# Substitutions in a minibinder against the Rieske iron-sulfur subunit

The target was the Rieske iron-sulfur subunit of a bacterial cytochrome bc1 complex.

Target sequence: MDTFLDEIRVFIQRKGNGYRAMSAVCTHLGCTVNPDEKAGEGFRCPCHGSVFDEDGRVLEGPAPAPLPCYAVSLARDGRLVVDRDRTVTADRYLMLDTASTDAEGEPA

Starting binder sequence: NEFRFHGKRFYFTKFEIKILKKMFDTFPVGSSIIIGYKDNHLNFELETKKGKIITLSAYGKSEKEALKEIERLKKEVQ

Backbone model:
């Protein structure tokens, strides 16, 4: 347990012009999951073999719950903000290439 | 002197947003970038499905240097 090496442990994913932040922390016992060829575009936990799809849904246990997604917003100074205290559904993306309503995680 | 973290929030600078966009534009659709923290700076780590890890740090690089490095890394992967 190395708290200074405890990374942010967040995947950034892009779909079209939208960006999503997803926890890389397995919901079983907290190991870091990794992209894996057998999981398609999803993830595999190396500790006990849980498999998640690209949206964080559990495909194969023992993980009991999906990987959570975090709110992503564009700050007024132009920086991108990931808020790990605010979970959102996996279909929530921040759109960066259009000034549009697609920044749905963004009431300040 | 921009702060990077505030509690459970973390921030990408405008420069780092450009890096993110370029990496996603350069590497295959469906790639995921895990954000690493090493040696007091953020690293952008892309892992291919075959397990090859591509790491890019923005620390100490101009925008042109970072973007050129992404193109170099593309050639090393394919």

All structures and binding outcomes here are predictions drawn from a modeled interface, and none was measured.

Variant 1. Y37R+L42D changed two strand residues of the binder: Y37 had grazed target F4 and E7, and L42 had grazed target I8. Per the model, the pair probably impaired recognition of the target, and the starting design remained the baseline. R37 packed against target E7, while D42 made no steady contact. A carboxylate near the hydrophobic I8 may have been costly, but neither substitution was tested alone.

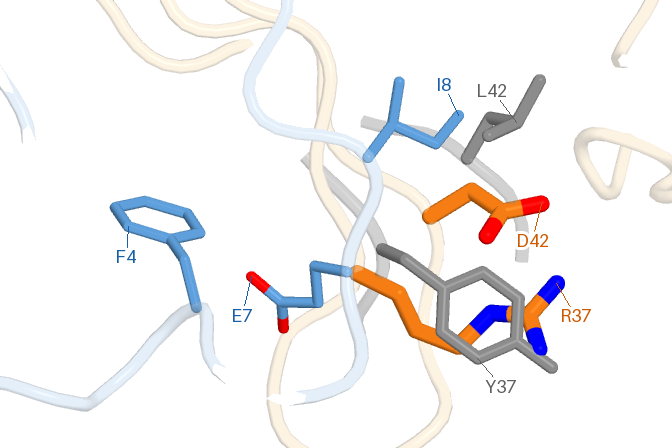
Y37R+L42D near target F4, E7 and I8, with old side chains in gray, new ones in orange and target residues in blue. These views use one predicted model apiece and draw its polar contacts as dashes; a bond that most other predictions lack is treated as absent in the text.

Variant 2. F10W+G30N altered the binder's first strand and a loop. F10 had packed against target I8, V10, V82 and R84, and G30 had brushed target E41. In the presence of both, predicted binding appeared diminished, and they were dropped. W10 kept its backbone hydrogen bond to target V82 but stopped packing on V82 and R84, and binder F12 lost target I12. The indole may have been too bulky, although N30, lightly touching target P35 and E41, could have contributed.

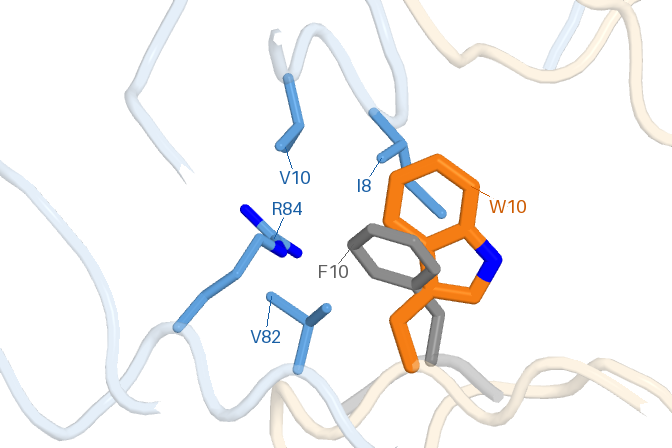
F10W with target I8, V10, V82 and R84.

Variant 3. G30A added a methyl group to the loop glycine that had brushed target E41. With it, the modeled binder held the target more firmly, and this became the baseline. A30 had no steady target contact, though a salt bridge appeared between binder E2 and target R79. Alanine may have restricted the loop usefully, but its own contacts did not explain the gain.

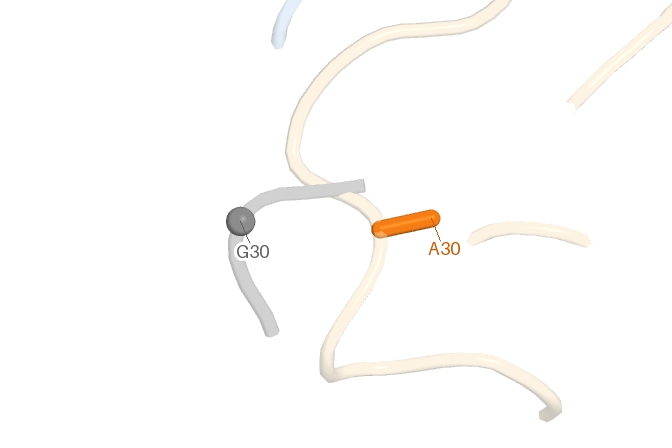
G30A, with the old binder laid onto the new pose and no target residue near enough to draw.

Variant 4. F12Q+I33V changed both binder strands that paired with the target. F12 had packed on target I12, L80 and V82 and bonded to the L80 backbone, while I33 had bonded to the backbone of target I12. The mutant was predicted to bind far less avidly than the baseline and was discarded. The model could not place it on the target with confidence. A polar amide in a hydrophobic patch was the likelier cause, though I33V was not separated from it.

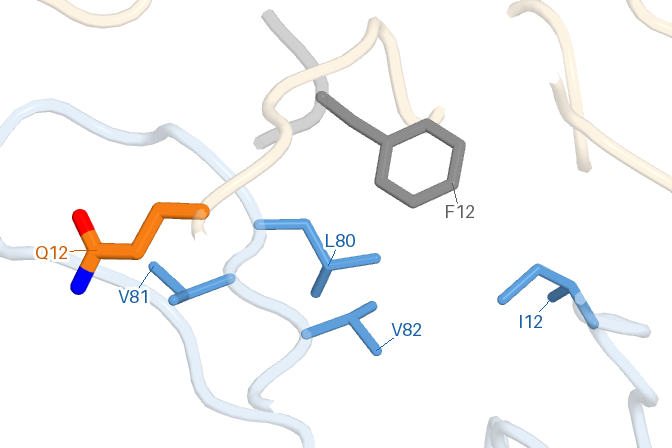
F12Q laid onto the earlier design's pose, with target I12, L80, V81 and V82.

Variant 5. I35L replaced a second-strand residue that had packed on target I8 and I12 and bonded to the V10 backbone. In the modeled complex this was an affinity-reducing change, and it was not kept. L35 retained the bond and the I12 contact but lost I8, and new contacts from binder S31 and E45 did not compensate. Leucine lacks the β-branching that favors strands, which may have mattered here.

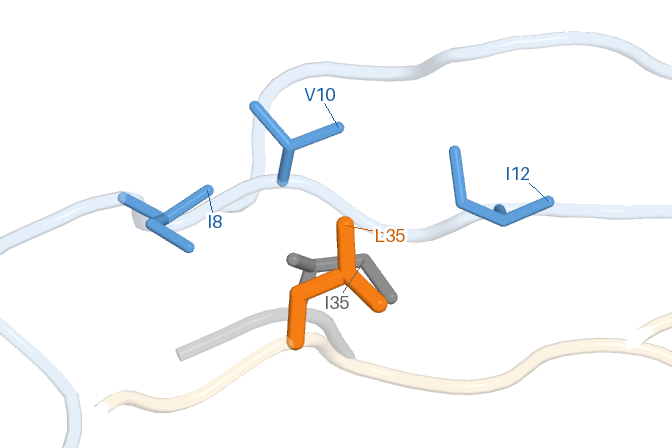
I35L with target I8, V10 and I12.

Variant 6. F3V+K8Q changed two binder loop residues. F3 had just reached target R79, while K8 had packed on target R84 and D85 and hydrogen-bonded to R84 through the backbone. Per the model, the pair probably weakened recognition, so the baseline stood. Q8 kept those contacts and added a hydrogen bond to R84, but V3 had no steady contact, and binder F12 and I35 lost target V82 and I8, respectively. Looser hydrophobic packing may have outweighed the extra bond.

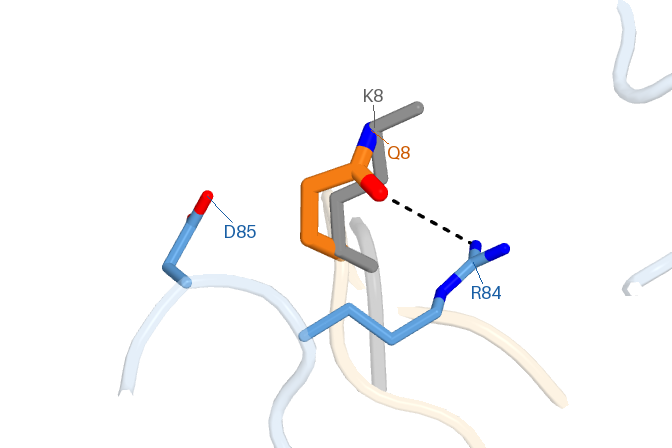
K8Q with target R84 and D85.

Variant 7. I34L+Y37G lay in the binder's second strand, where I34 had packed on target F11 and Y37 on target I8. In their presence, predicted binding appeared enhanced, and both entered the baseline. L34 reached target R9 as well as F11, G37 lightly touched target D6, E7 and I8, and the salt bridge from binder E2 disappeared. Either the leucine's reach or the removal of a bulky ring could have helped.

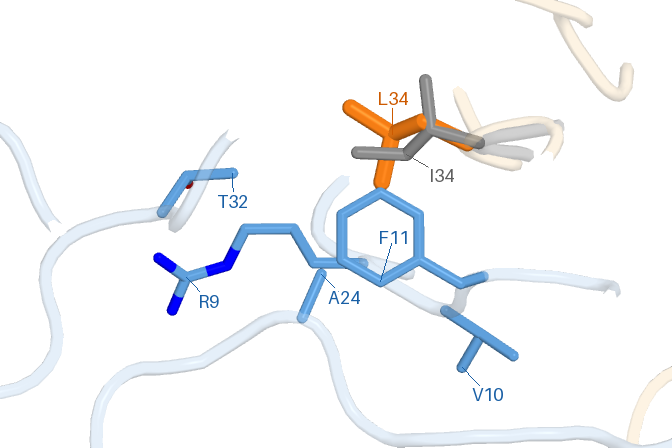
I34L with target R9, V10, F11, A24 and T32.

Variant 8. K8E+F24S changed the binder's loop lysine beside target R84 and D85, and a first-helix phenylalanine that had packed on target I12, Q13, R14 and Y19. With both, the modeled binder held the target far less firmly, and they were rejected. E8 kept the earlier contacts and added a salt bridge to R84, whereas S24 touched only R14. Losing the ring's broad nonpolar contact was the more plausible cause.

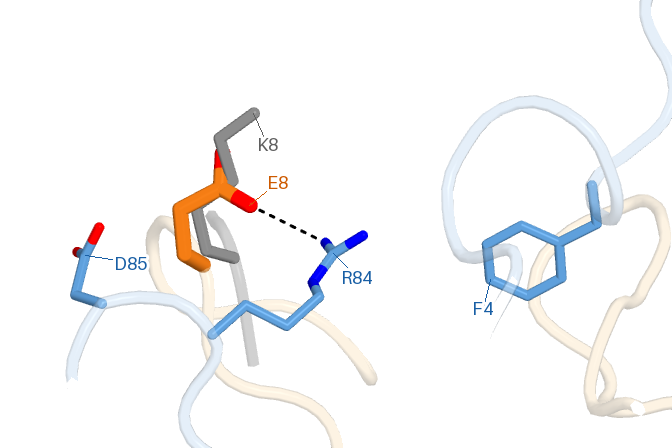
K8E with target F4, R84 and D85.

Variant 9. F5I replaced a binder loop residue that had rested on target L5. The mutant was expected to bind about as well as the baseline and was not carried forward. I5 packed on target I8 instead, apparently trading one hydrophobic contact for another of similar worth.

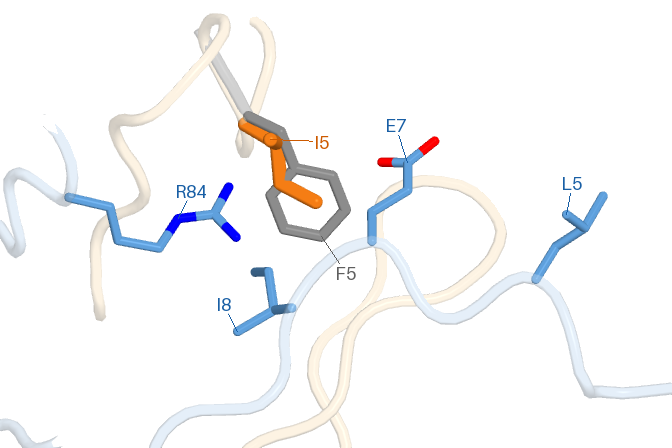
F5I with target L5, E7, I8 and R84.

Variant 10. K8G removed the binder side chain that had packed on target R84 and D85. In the modeled complex this was roughly affinity-neutral, and K8 stayed. G8 kept the backbone bonds to R84 and added one to D85, suggesting that this position worked mainly through its main chain. That also made F24S the stronger suspect in variant 8.

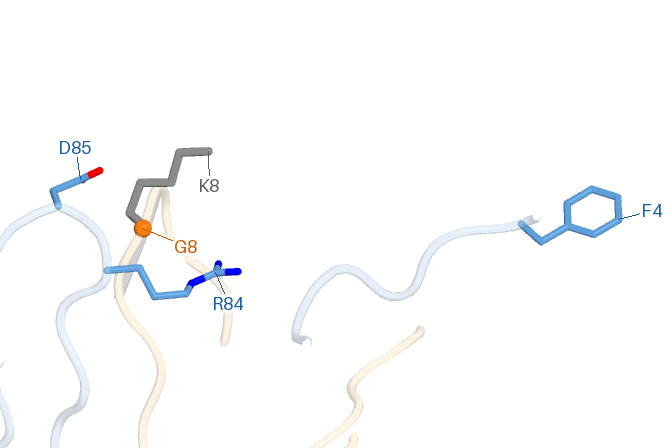
K8G with target F4, R84 and D85.

Variant 11. G36I enlarged a second-strand glycine that had grazed target I8. Per the model, it probably left recognition intact, and the baseline was unchanged. I36 likewise only grazed I8, while binder S32 lost target F43 and binder L34 lost target R9. Any benefit from a better strand-forming residue may have been offset by those losses.

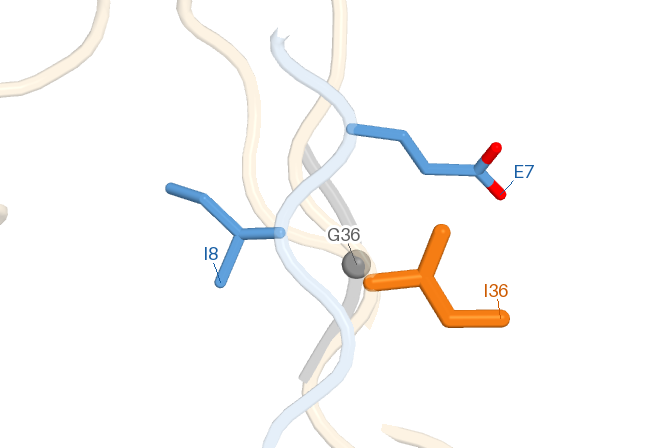
G36I with target E7 and I8.

Variant 12. R9Y replaced the binder's first-strand arginine, which had packed on target V81 and D83 and formed a salt bridge with D83. In its presence, predicted binding appeared unaffected, and R9 was retained. Y9 packed on the same residues without the salt bridge, so covering this surface seemed to matter more than pairing its charge.

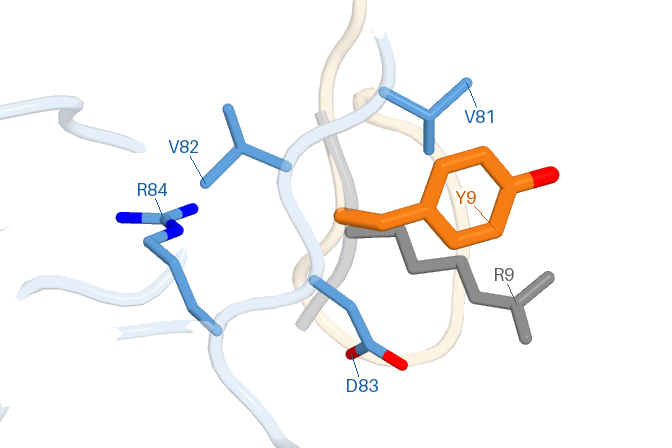
R9Y with target V81, V82, D83 and R84.

Variant 13. K21Y changed a first-helix lysine that had lightly touched target R14, Y19 and L96. With it, the modeled binder held the target about as firmly, and it was not adopted. Y21 packed on Y19 and L96, but these contacts may have been too peripheral to add much.

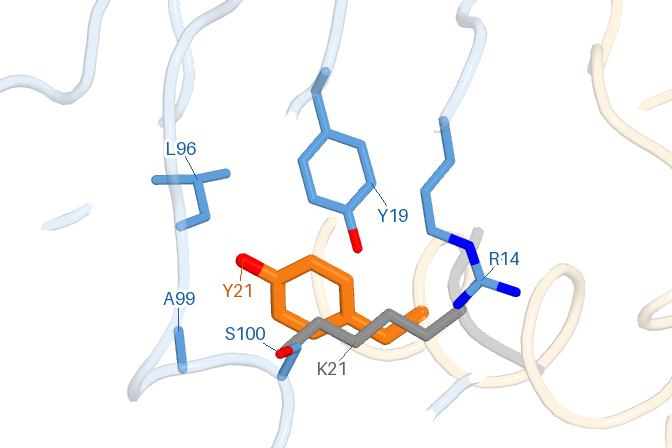
K21Y with target R14, Y19, L96, A99 and S100.

Variant 14. L20I+S31P changed a binder helix residue that had packed on target I12 and a loop residue that had skimmed target I12, Q13, R14, G40 and E41. The mutant was predicted to bind much as the baseline did, and neither substitution was kept. I20 only grazed I12 and Y19, while P31 packed on E41. Both may have been tolerated, or a small loss and gain may have canceled.

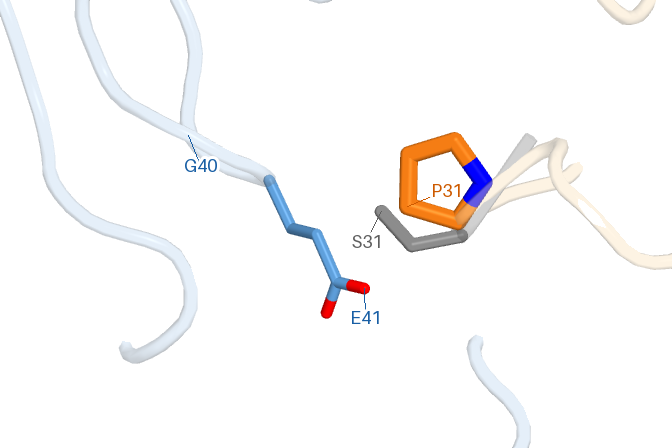
S31P with target G40 and E41.

Variant 15. F12L replaced the first-strand ring that had packed on target I12 and L80. In the modeled complex it was approximately affinity-neutral, and F12 stayed. L12 lost I12 but kept both its packing and its backbone bond with L80. Together with variant 4, this suggested that the position needed a nonpolar side chain, though not necessarily an aromatic one.

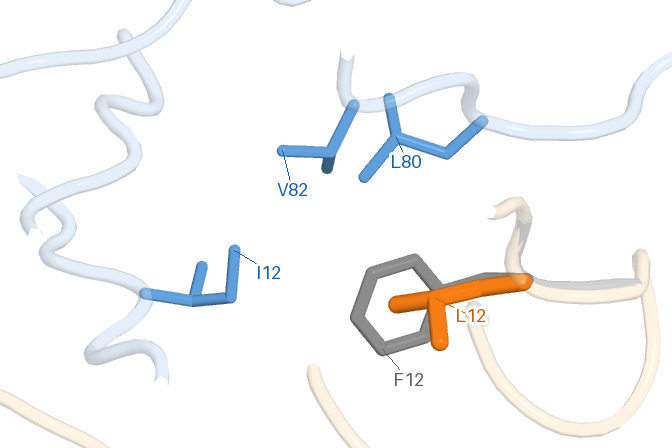
F12L with target I12, L80 and V82.

Variant 16. F12Y+E47F added a hydroxyl to the same ring and replaced a third-strand glutamate that had sat near the like-charged target E37. Per the model, the pair probably impaired recognition, and it was set aside. Y12 packed on target I8, L80 and V82 but not I12. F47 packed on target F11 and P35, while binder S32 lost target F11 and F43. The hydroxyl may have suited the nonpolar patch poorly, or F47 may have displaced S32.

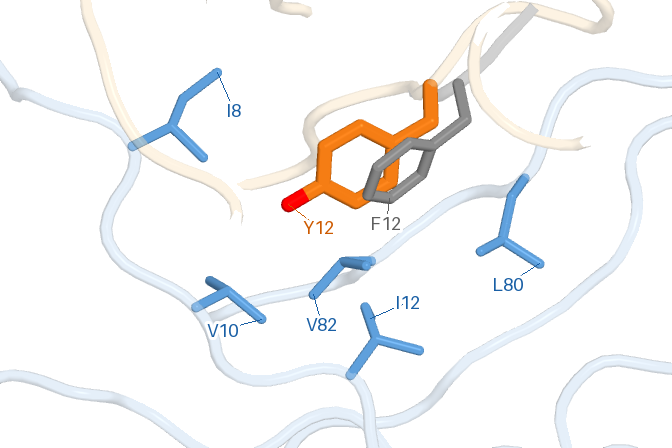
F12Y with target I8, V10, I12, L80 and V82.

Variant 17. I35V+G36I changed neighbors in the binder's second strand, where I35 had packed on target I8 and I12 and G36 had grazed I8. In their presence, predicted binding appeared enhanced, and both joined the baseline. V35 kept only its backbone bond to target V10, and I36 took over packing on target R9 from binder L34. Binder F3, S32 and K38 gained contacts with target R79, Q13 and E7, respectively. Since G36I alone had been neutral, the gain apparently required I35V, alone or in combination. Consecutive β-branched residues may have seated the strand better.

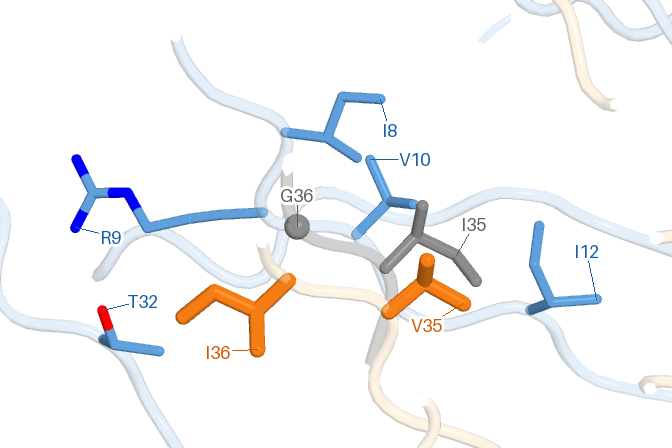
I35V+G36I with target I8, R9, V10, I12 and T32.

Variant 18. K8G+I54V shortened the binder lysine beside target R84 and D85, and a fourth-strand residue with no steady target contact. With both, the modeled binder held the target less firmly, so the baseline stood. G8 kept its backbone bonds, but binder F3, R9 and I36 lost target R79, V81 and R9, respectively. K8G had been neutral on an earlier baseline, so I54V may have disturbed the binder's own packing, or glycine may have been less tolerated in this background.

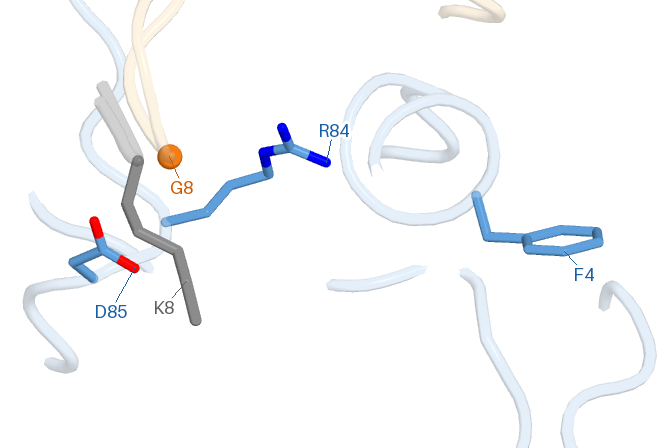
K8G with target F4, R84 and D85.

The best design was variant 17, which carried G30A+I34L+I35V+G36I+Y37G. It had a confidently modeled interface and was predicted to bind far better than the start.

Final binder sequence: NEFRFHGKRFYFTKFEIKILKKMFDTFPVASSILVIGKDNHLNFELETKKGKIITLSAYGKSEKEALKEIERLKKEVQ

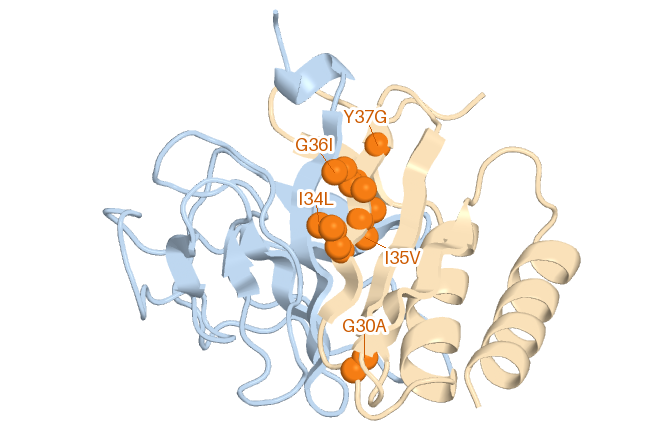
The final complex, with the target in pale blue, the binder in pale orange and side chains that differ from the start as orange spheres.

The predictions favored a binder that paired its backbone with two stretches of the target. Binder K8, F10 and F12 bonded to target R84, V82 and L80, while binder S31, I33, V35, G37 and D39 bonded to target R14, I12, V10, I8 and D6. Along the latter stretch, the favored combination was alanine at binder position 30, leucine at 34, β-branched residues at 35 and 36, and glycine at 37.

The side chains that seemed to carry the interface were nonpolar: phenylalanine at binder position 10 against target I8, V10 and V82, phenylalanine or leucine at 12 against target L80, and phenylalanine at 24 against target I12, Q13, R14 and Y19. Binder positions 5, 9 and 21 each accepted an alternative, and charge pairing at 9 appeared dispensable. The predictions disfavored leucine at 35. On the less certain evidence of paired substitutions, they also argued against tryptophan at 10, polar groups at 12, a small polar residue at 24 and an acid at 42.